The target was Rpo8, a subunit of the DNA-directed RNA polymerase of Acidianus, and the binder was a nanobody.

Target sequence: MQSNTTEFKEDGIVNSIEAGALRDLYIVKINTDNINISLDVTRQINIFNKDEKVTIIISRTRPNFTDNDFCGQGYIVTEKKSDHGYVTIISLYGLIVRIESQQSFINKYGFNIMDHVYFCAIKS

Starting nanobody: QVQLVESGGGLVQAGGSLRLSCAASGRTGNLYMMGWFRQAPGKEREFVAAIIWSSGITYYADSVKGRFTISRDNAKNTVYLQMNSLKPEDTAVYYCAAFVLEEDDDIDYLEDYWGQGTQVTVSS

Co-folded model of the target and the binder:
């Protein structure tokens, strides 16, 4: 019997790290089998390198992590249908996680708008 | 840039009411959502209520449903929080938040802005 706790957990690859549109921000782009992620980071919290393997966890419960991992918390602010699928936005109190998926992310993984969630990228 | 100014906080007896206001100024043409978060001493900031700017659809934390009402005045770029049946556990600094869609070539990009907060104290 599977747990009733909602969690997204997939391995992904850091595809690129780019200067963001906002000053002092970088955008880390991470691809998994089911989603593409754009994550805002500052230089102080950037632990990522291009082509690194990471495990992405998005969960209402706090996952285990270490100082070598990226973990933030916040809220799922919106999900919008686009011509290319769905875009889901998580706000980490000034840093944005943008999720692109073919199916509704919140419906597929059992989330709701304004759920409190943790977003973690665990380095293996 | 968007600036947010909260007002309406104060001291009130349990069972009483307060109305918070938050006026947004600056580049407000792409406001997506405005809302209220709160932070009690020693606790993490938590969601209270939000309203989608164009549609008026609302979201509430379970702890405030039935007691708090969020509303907006689009012409004044102002969001309101009517807080009724206040309890001591509602004591917190209340922060206004605005979520703004930045137009981009191919990608929607949300930015969040936060006010400085207004103190609400509910005495027993």
């Amino acid at each position: 019997m599977q747990s009733n706790t909602t969690e997204f957990k997939e391995d992904g690859i850091v595809n690129s790290i780019e200067a963001g549109a906002l000053r002092d921000l970088y955008i880390v782009k991470i691809n998994t089998d089911n989603i593409n992620i754009s994550l805002d980071v500052t230089r102080q919290i950037n632990i990522f390198n291009k082509d690194e393997k990471v495990t992405i966890i998005i969960s209402r419960t706090r996952p285990n992590f270490t100082d070598n991992d990226f973990c933030g918390q916040g809220y799922i602010v919106t999900e919008k249908k686009s011509d290319h699928g769905y875009v889901t936005i998580i706000s980490l109190y000034g840093l944005i996680v943008r999720i692109e998926s073919q199916q509704s992310f919140i419906n597929k993984y059992g989330f709701n708008i304004m759920d409190h969630v943790y977003f973690c990228a665990i380095k293996s | 840039q968007v600036q947010l100014v909260e007002s309406g906080g104060g001291l009130v007896q349990a069972g009483g009411s307060l109305r918070l206001s938050c006026a947004a100024s600056g580049r407000t043409g792409n406001l997506y959502m405005m809302g209220w978060f709160r932070q009690a001493p020693g606790k993490e900031r938590e969601f209270v209520a939000a309203i989608i700017w164009s549609s008026g659809i609302t979201y509430y934390a379970d702890s405030v449903k039935g007691r708090f009402t969020i509303s907006r005045d689009n012409a004044k770029n102002t969001v309101y929080l009517q807080m009724n049946s206040l309890k001591p556990e509602d004591t917190a600094v209340y922060y206004c938040a605005a979520f703004v869609l930045e137009e981009d070539d191919d990608i929607d990009y949300l930015e969040d802005y936060w006010g400085q907060g207004t103190q609400v104290t509910v005495s027993s």

The site was mostly a strand surface, including the target's Tyr75, Val77, Thr78, Lys80, Ile89, Ile96, Arg98 and Met114, with Tyr93 and Ile113 in loops. The starting nanobody met it with all three CDRs and several framework residues. Numbering runs sequentially along each chain and follows no antibody scheme.

Every structure and every effect of an edit described here was computed, and none was measured. Each variant was built on the best design so far, called the baseline, and compared with it.

## Variant 1: Y32H

Y32H, in CDR1, came out ahead in the prediction and became the baseline. The binder's Tyr32 had hydrogen-bonded to the target's Thr78 and packed against it, and histidine, a smaller polar ring, did both too. Elsewhere, the binder's Asp112 lost its hydrogen bond to the target's Ser91 and its packing on Gly94. These contacts do not explain the gain.

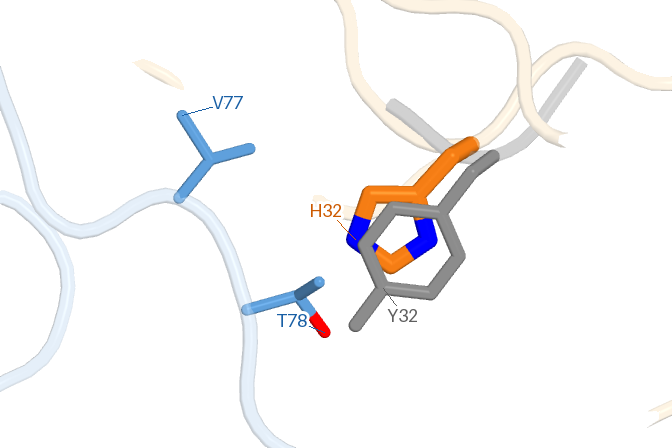
Y32H beside the target's Val77 and Thr78, with the old side chain gray, the new one orange and target residues blue. Only one of the repeated predictions is pictured each time, with dashes for its possible hydrogen bonds; the description keeps to bonds found in a majority of the models.

## Variant 2: D105R, I107V, L110R

Together, D105R, I107V and L110R were predicted to destabilize the complex severely, so the baseline stayed. The variant could not be placed reliably on the target. In CDR3, Asp105 had made no lasting contact and Ile107 had only grazed the target's Arg98, but Leu110 had rested on its Val77, Ile89 and Ile96. A charge on that hydrophobic patch is the likeliest culprit, though L110R was not tested alone.

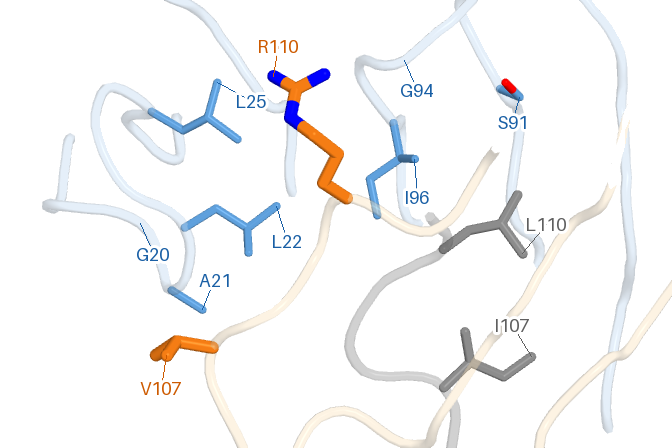
L110R and I107V laid onto the earlier design's pose, near the target's Ala21, Leu25, Ser91 and Ile96.

## Variant 3: F99R, D106Y

The CDR3 pair F99R and D106Y fell far behind in the prediction and was dropped. No dependable binding pose emerged. The binder's Phe99 had packed on the target's Val77, while Asp106 had no consistent partner. Arginine probably replaced the ring poorly against a valine, but the two edits cannot be separated here.

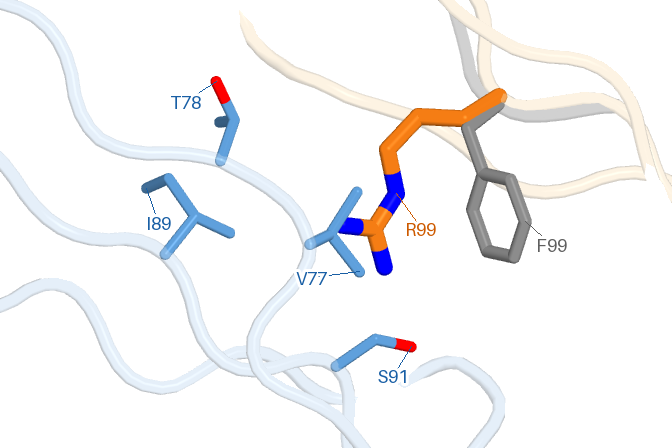
F99R laid onto the earlier design's pose, with the target's Val77, Thr78, Ile89 and Ser91.

## Variant 4: F99I

F99I alone also came out far behind in the prediction and was discarded. Again the pose was uncertain. Isoleucine is hydrophobic, but shorter than phenylalanine and branched near the backbone. Since neither replacement worked, the ring's size and flat shape probably mattered, either for covering the target's Val77 or for supporting CDR3.

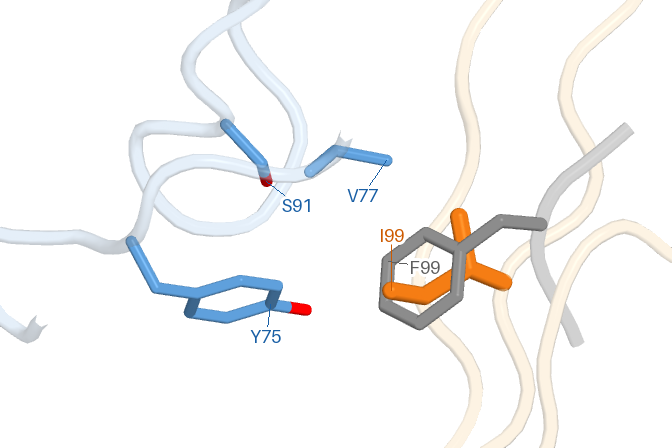
F99I with the target's Tyr75, Val77 and Ser91.

## Variant 5: D104I, D108F

With D104I and D108F, the design came out ahead in the prediction, and both edits joined the baseline. Binder position 104 had no regular target contact before or after. Asp108 had only brushed the target's Ile96 and Arg98, whereas Phe108 packed on Lys80, Val87 and Ile89 and made a backbone hydrogen bond with Arg98. A ring can cover both branched side chains and the hydrocarbon stem of a lysine, which suggests that D108F drove the gain, although D104I may have contributed.

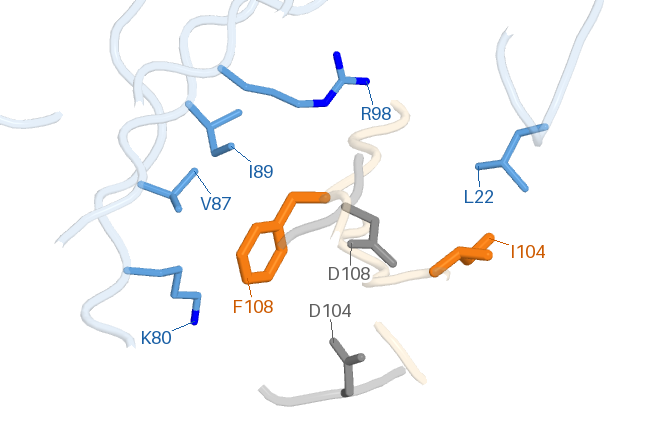
D108F and D104I, with the target's Lys80, Val87, Ile89 and Arg98.

## Variant 6: E102S, D112L

E102S with D112L was predicted to destabilize the complex greatly, and neither was kept. The modelled nanobody found no convincing position. Its Glu102 had held no stable contact, and Asp112 had only skimmed the target's Tyr93 and Gly94. Such light contacts do not account for so large a loss.

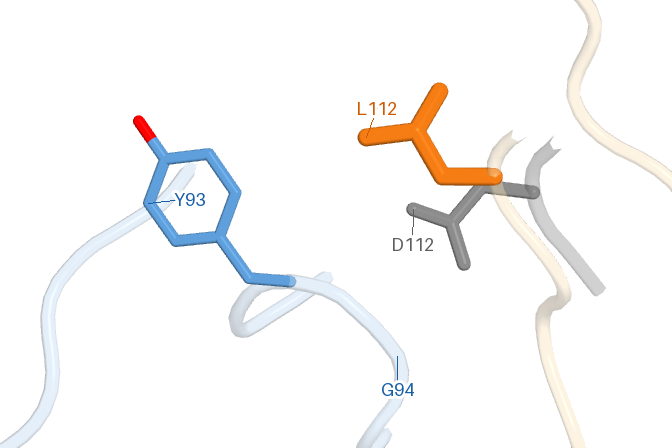
D112L near the target's Tyr93 and Gly94.

## Variant 7: D112L

On its own, D112L landed far behind in the prediction, leaving the baseline unchanged. The pose was again unreliable, so this edit was enough to upset that design without E102S. Given how little the binder's Asp112 touched the target's Tyr93 and Gly94, the cause may have lain in the shape of CDR3.

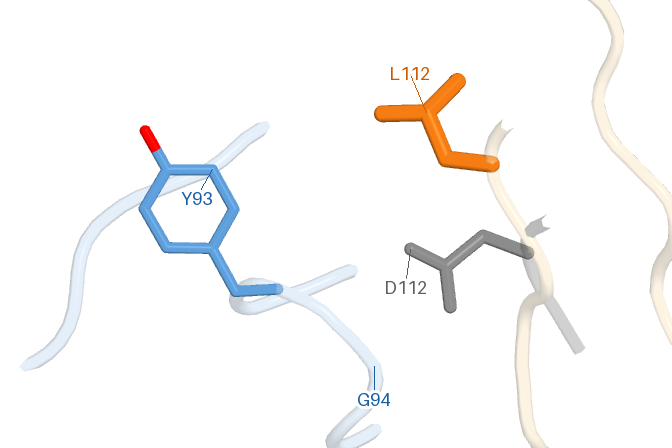
The single edit D112L, with the target's Tyr93 and Gly94.

## Variant 8: S54E, V100L, D112L

Combining S54E, V100L and D112L was predicted to stabilize the complex, and all three were carried forward. Leu112 now packed on the target's Tyr93, a natural partner for a leucine, and the binder's Leu110 gained contact with the target's Ser91. Positions 54, in CDR2, and 100, in CDR3, had no persistent target contact before or after.

The effect of D112L therefore depended on its company. Perhaps Leu100 reshaped CDR3 to accommodate Leu112, but nothing separated its role from that of S54E.

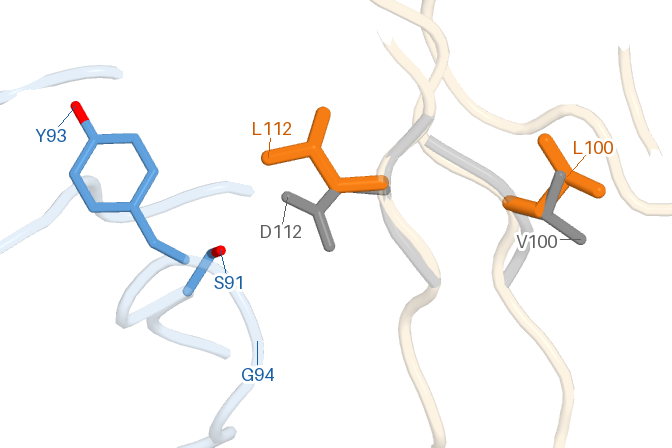
D112L and V100L, with the target's Ser91, Tyr93 and Gly94.

## Variant 9: Y59D

Y59D, in CDR2, put the design far behind in the prediction and was rejected. It left no trustworthy pose. The binder's Tyr59 had lain against the target's Ile113 and Met114, and a short, charged aspartate presumably could not cover those nonpolar side chains.

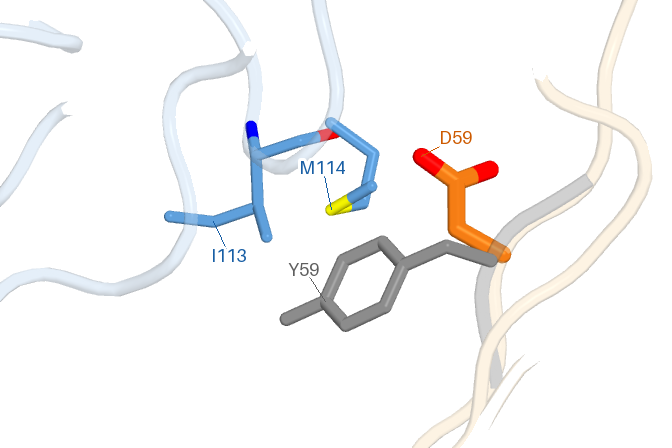
Y59D laid onto the earlier design's pose, beside the target's Ile113 and Met114.

## Variant 10: F108E

A large destabilization was predicted for F108E, so Phe108 stayed. Glutamate formed a salt bridge with the target's Lys80 and kept both the Ile89 packing and the backbone hydrogen bond with Arg98. However, it no longer packed on Val87 or Lys80, and the binder's Ile107 came off the target's Ile27. The charge pair apparently could not repay the lost nonpolar coverage.

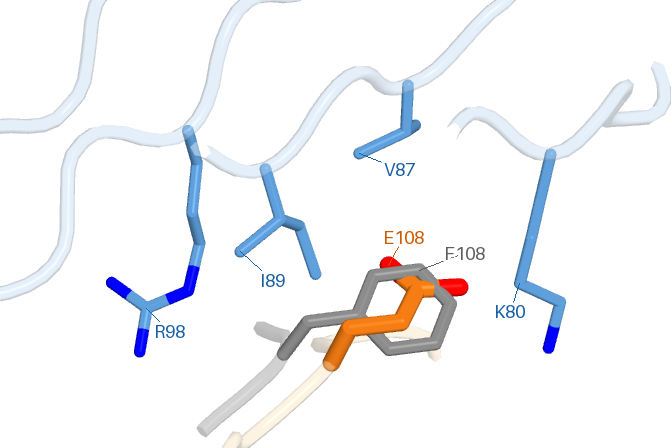
F108E among the target's Lys80, Val87, Ile89 and Arg98.

## Variant 11: T28L

T28L, in CDR1, came out about level in the prediction and was not adopted. Neither threonine nor leucine engaged the target there. The binder's Ile107 lost its packing on the target's Ile27, and its Tyr109 lost a hydrogen bond to the backbone of the target's Ala21, suggesting that both contacts were dispensable.

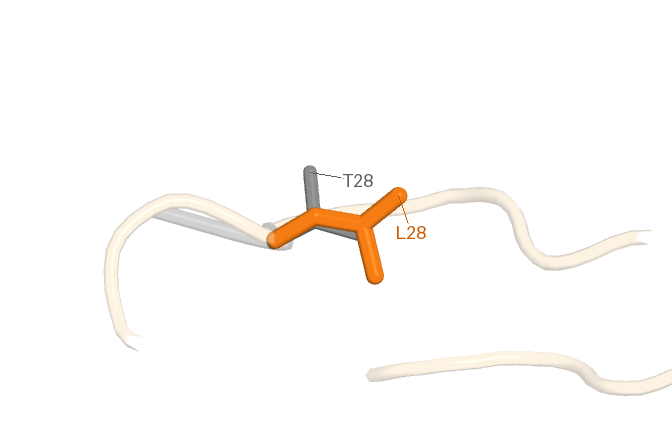
T28L, with no target residue close enough to be drawn.

## Variant 12: Y109T

The prediction hardly moved with Y109T, and the baseline stood. The binder's Tyr109 had packed on the target's Ala21 and hydrogen-bonded to its backbone, while the shorter threonine merely grazed Ile96. Binder Ile107 again left the target's Ile27. This edge of the interface seemed to contribute little.

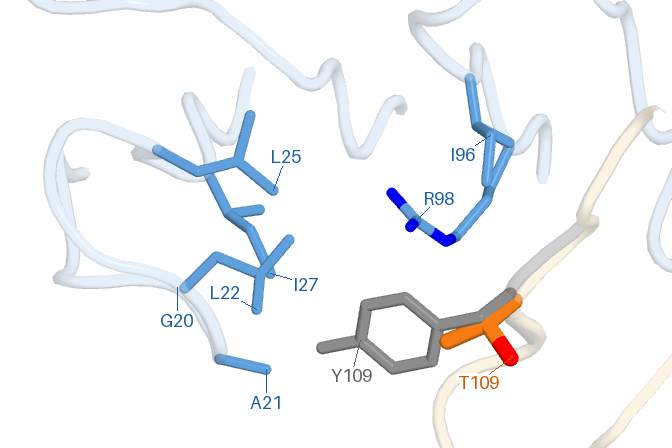
Y109T, with the target's Ala21, Leu25, Ile27 and Ile96.

## Variant 13: I107T, E111S

I107T and E111S together left the predicted stability essentially unchanged and were not kept. The binder's Ile107 had packed on the target's Ile27 and Arg98, and the smaller, more polar threonine retained only Arg98. Position 111 had no sustained contact in either form. Once more, the Ile27 contact looked optional.

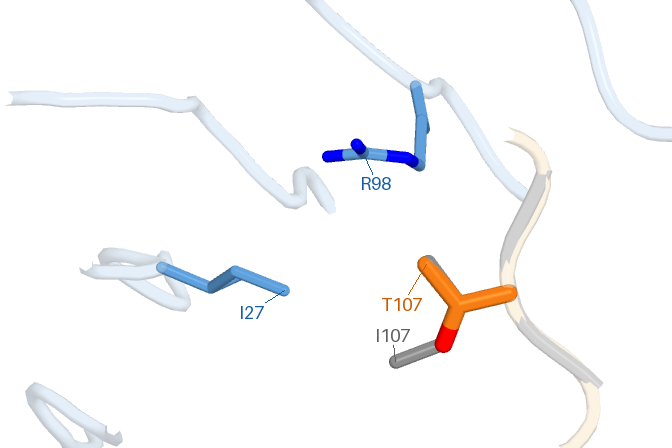
I107T beside the target's Ile27 and Arg98.

## Variant 14: F108D

Restoring the original residue with F108D was predicted to destabilize the complex sharply, and the edit was set aside. Asp108 formed salt bridges with the target's Lys80 and Arg98 and packed on Ile89 and Arg98, and the binder's Glu103 also paired with Lys80. Lost were the ring's packing on Val87 and Lys80 and the backbone hydrogen bond with Arg98. The binder's Ile107 also left Ile27 and Arg98, and Tyr109 lost its hydrogen bond to Ala21.

As with glutamate, exposed salt bridges, which compete with water, seemed a poor trade for aromatic packing.

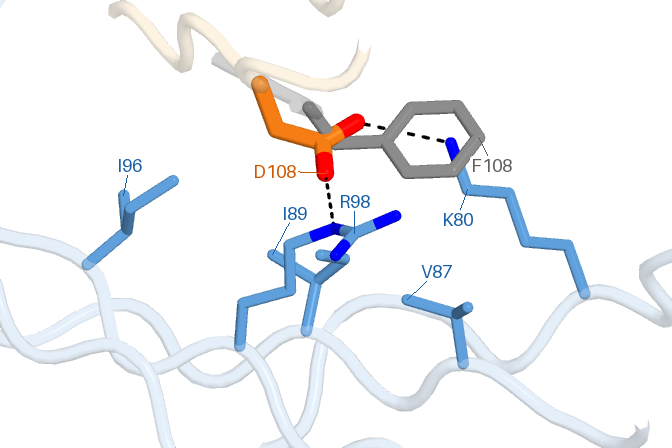
F108D with the target's Lys80, Val87, Ile89 and Arg98.

## Variant 15: L101K

L101K, in CDR3, finished far behind in the prediction and was not retained. The binder's Leu101 had only lightly touched the target's Thr78 and Lys80, and lysine made no firm contact. Meanwhile, binder Phe108 lost the target's Val87, and Leu110 lost Ser91. Leu101 may have braced the loop, or the new charge may have been repelled by Lys80.

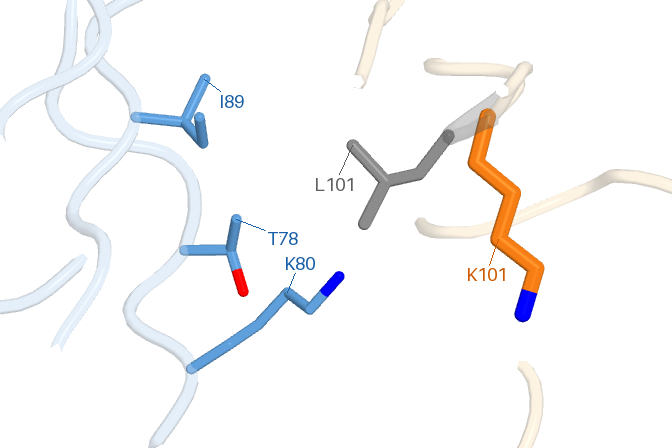
L101K near the target's Thr78, Lys80 and Ile89.

## The resulting design

Variant 8 was the best overall. It carried Y32H, S54E, V100L, D104I, D108F and D112L, and came out far ahead of the start in the prediction, with a confidently modelled interface.

Final nanobody: QVQLVESGGGLVQAGGSLRLSCAASGRTGNLHMMGWFRQAPGKEREFVAAIIWESGITYYADSVKGRFTISRDNAKNTVYLQMNSLKPEDTAVYYCAAFLLEEIDDIFYLELYWGQGTQVTVSS

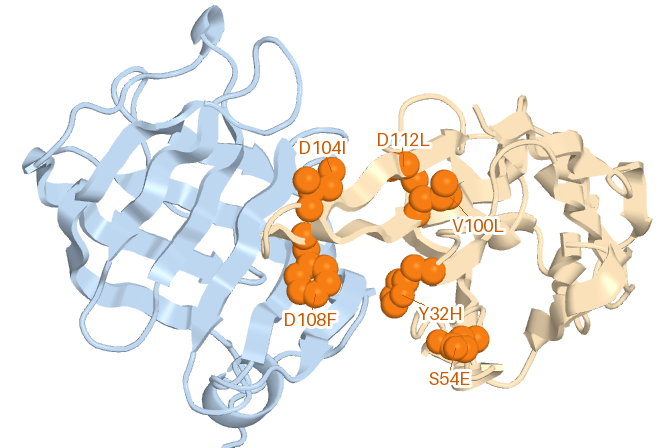
The whole final complex, with the target pale blue, the binder pale orange and the side chains that differ from the start as orange spheres.

## What this target wants

The predictions favored broad nonpolar coverage of the target's strands. That meant aromatic rings at binder positions 59, 99 and 108: tyrosine on Ile113 and Met114, phenylalanine on Val77, and phenylalanine across Lys80, Val87 and Ile89. Leu110 covered Val77, Ile89 and Ile96, although its importance was never isolated. The binder's Met33, Phe37, Phe47 and Trp114 completed the surface over the target's Tyr75, Val77, Tyr93 and Met114, but were never varied.

Histidine was preferred to tyrosine at binder position 32, and leucine to lysine at 101. Leucine at 112 was favored only alongside S54E and V100L, while positions 28, 107, 109 and 111 tolerated the edits tried. The predictions argued against swapping the ring at 99 for isoleucine and against charges at the main hydrophobic contacts, even where the target's Lys80 and Arg98 offered salt bridges.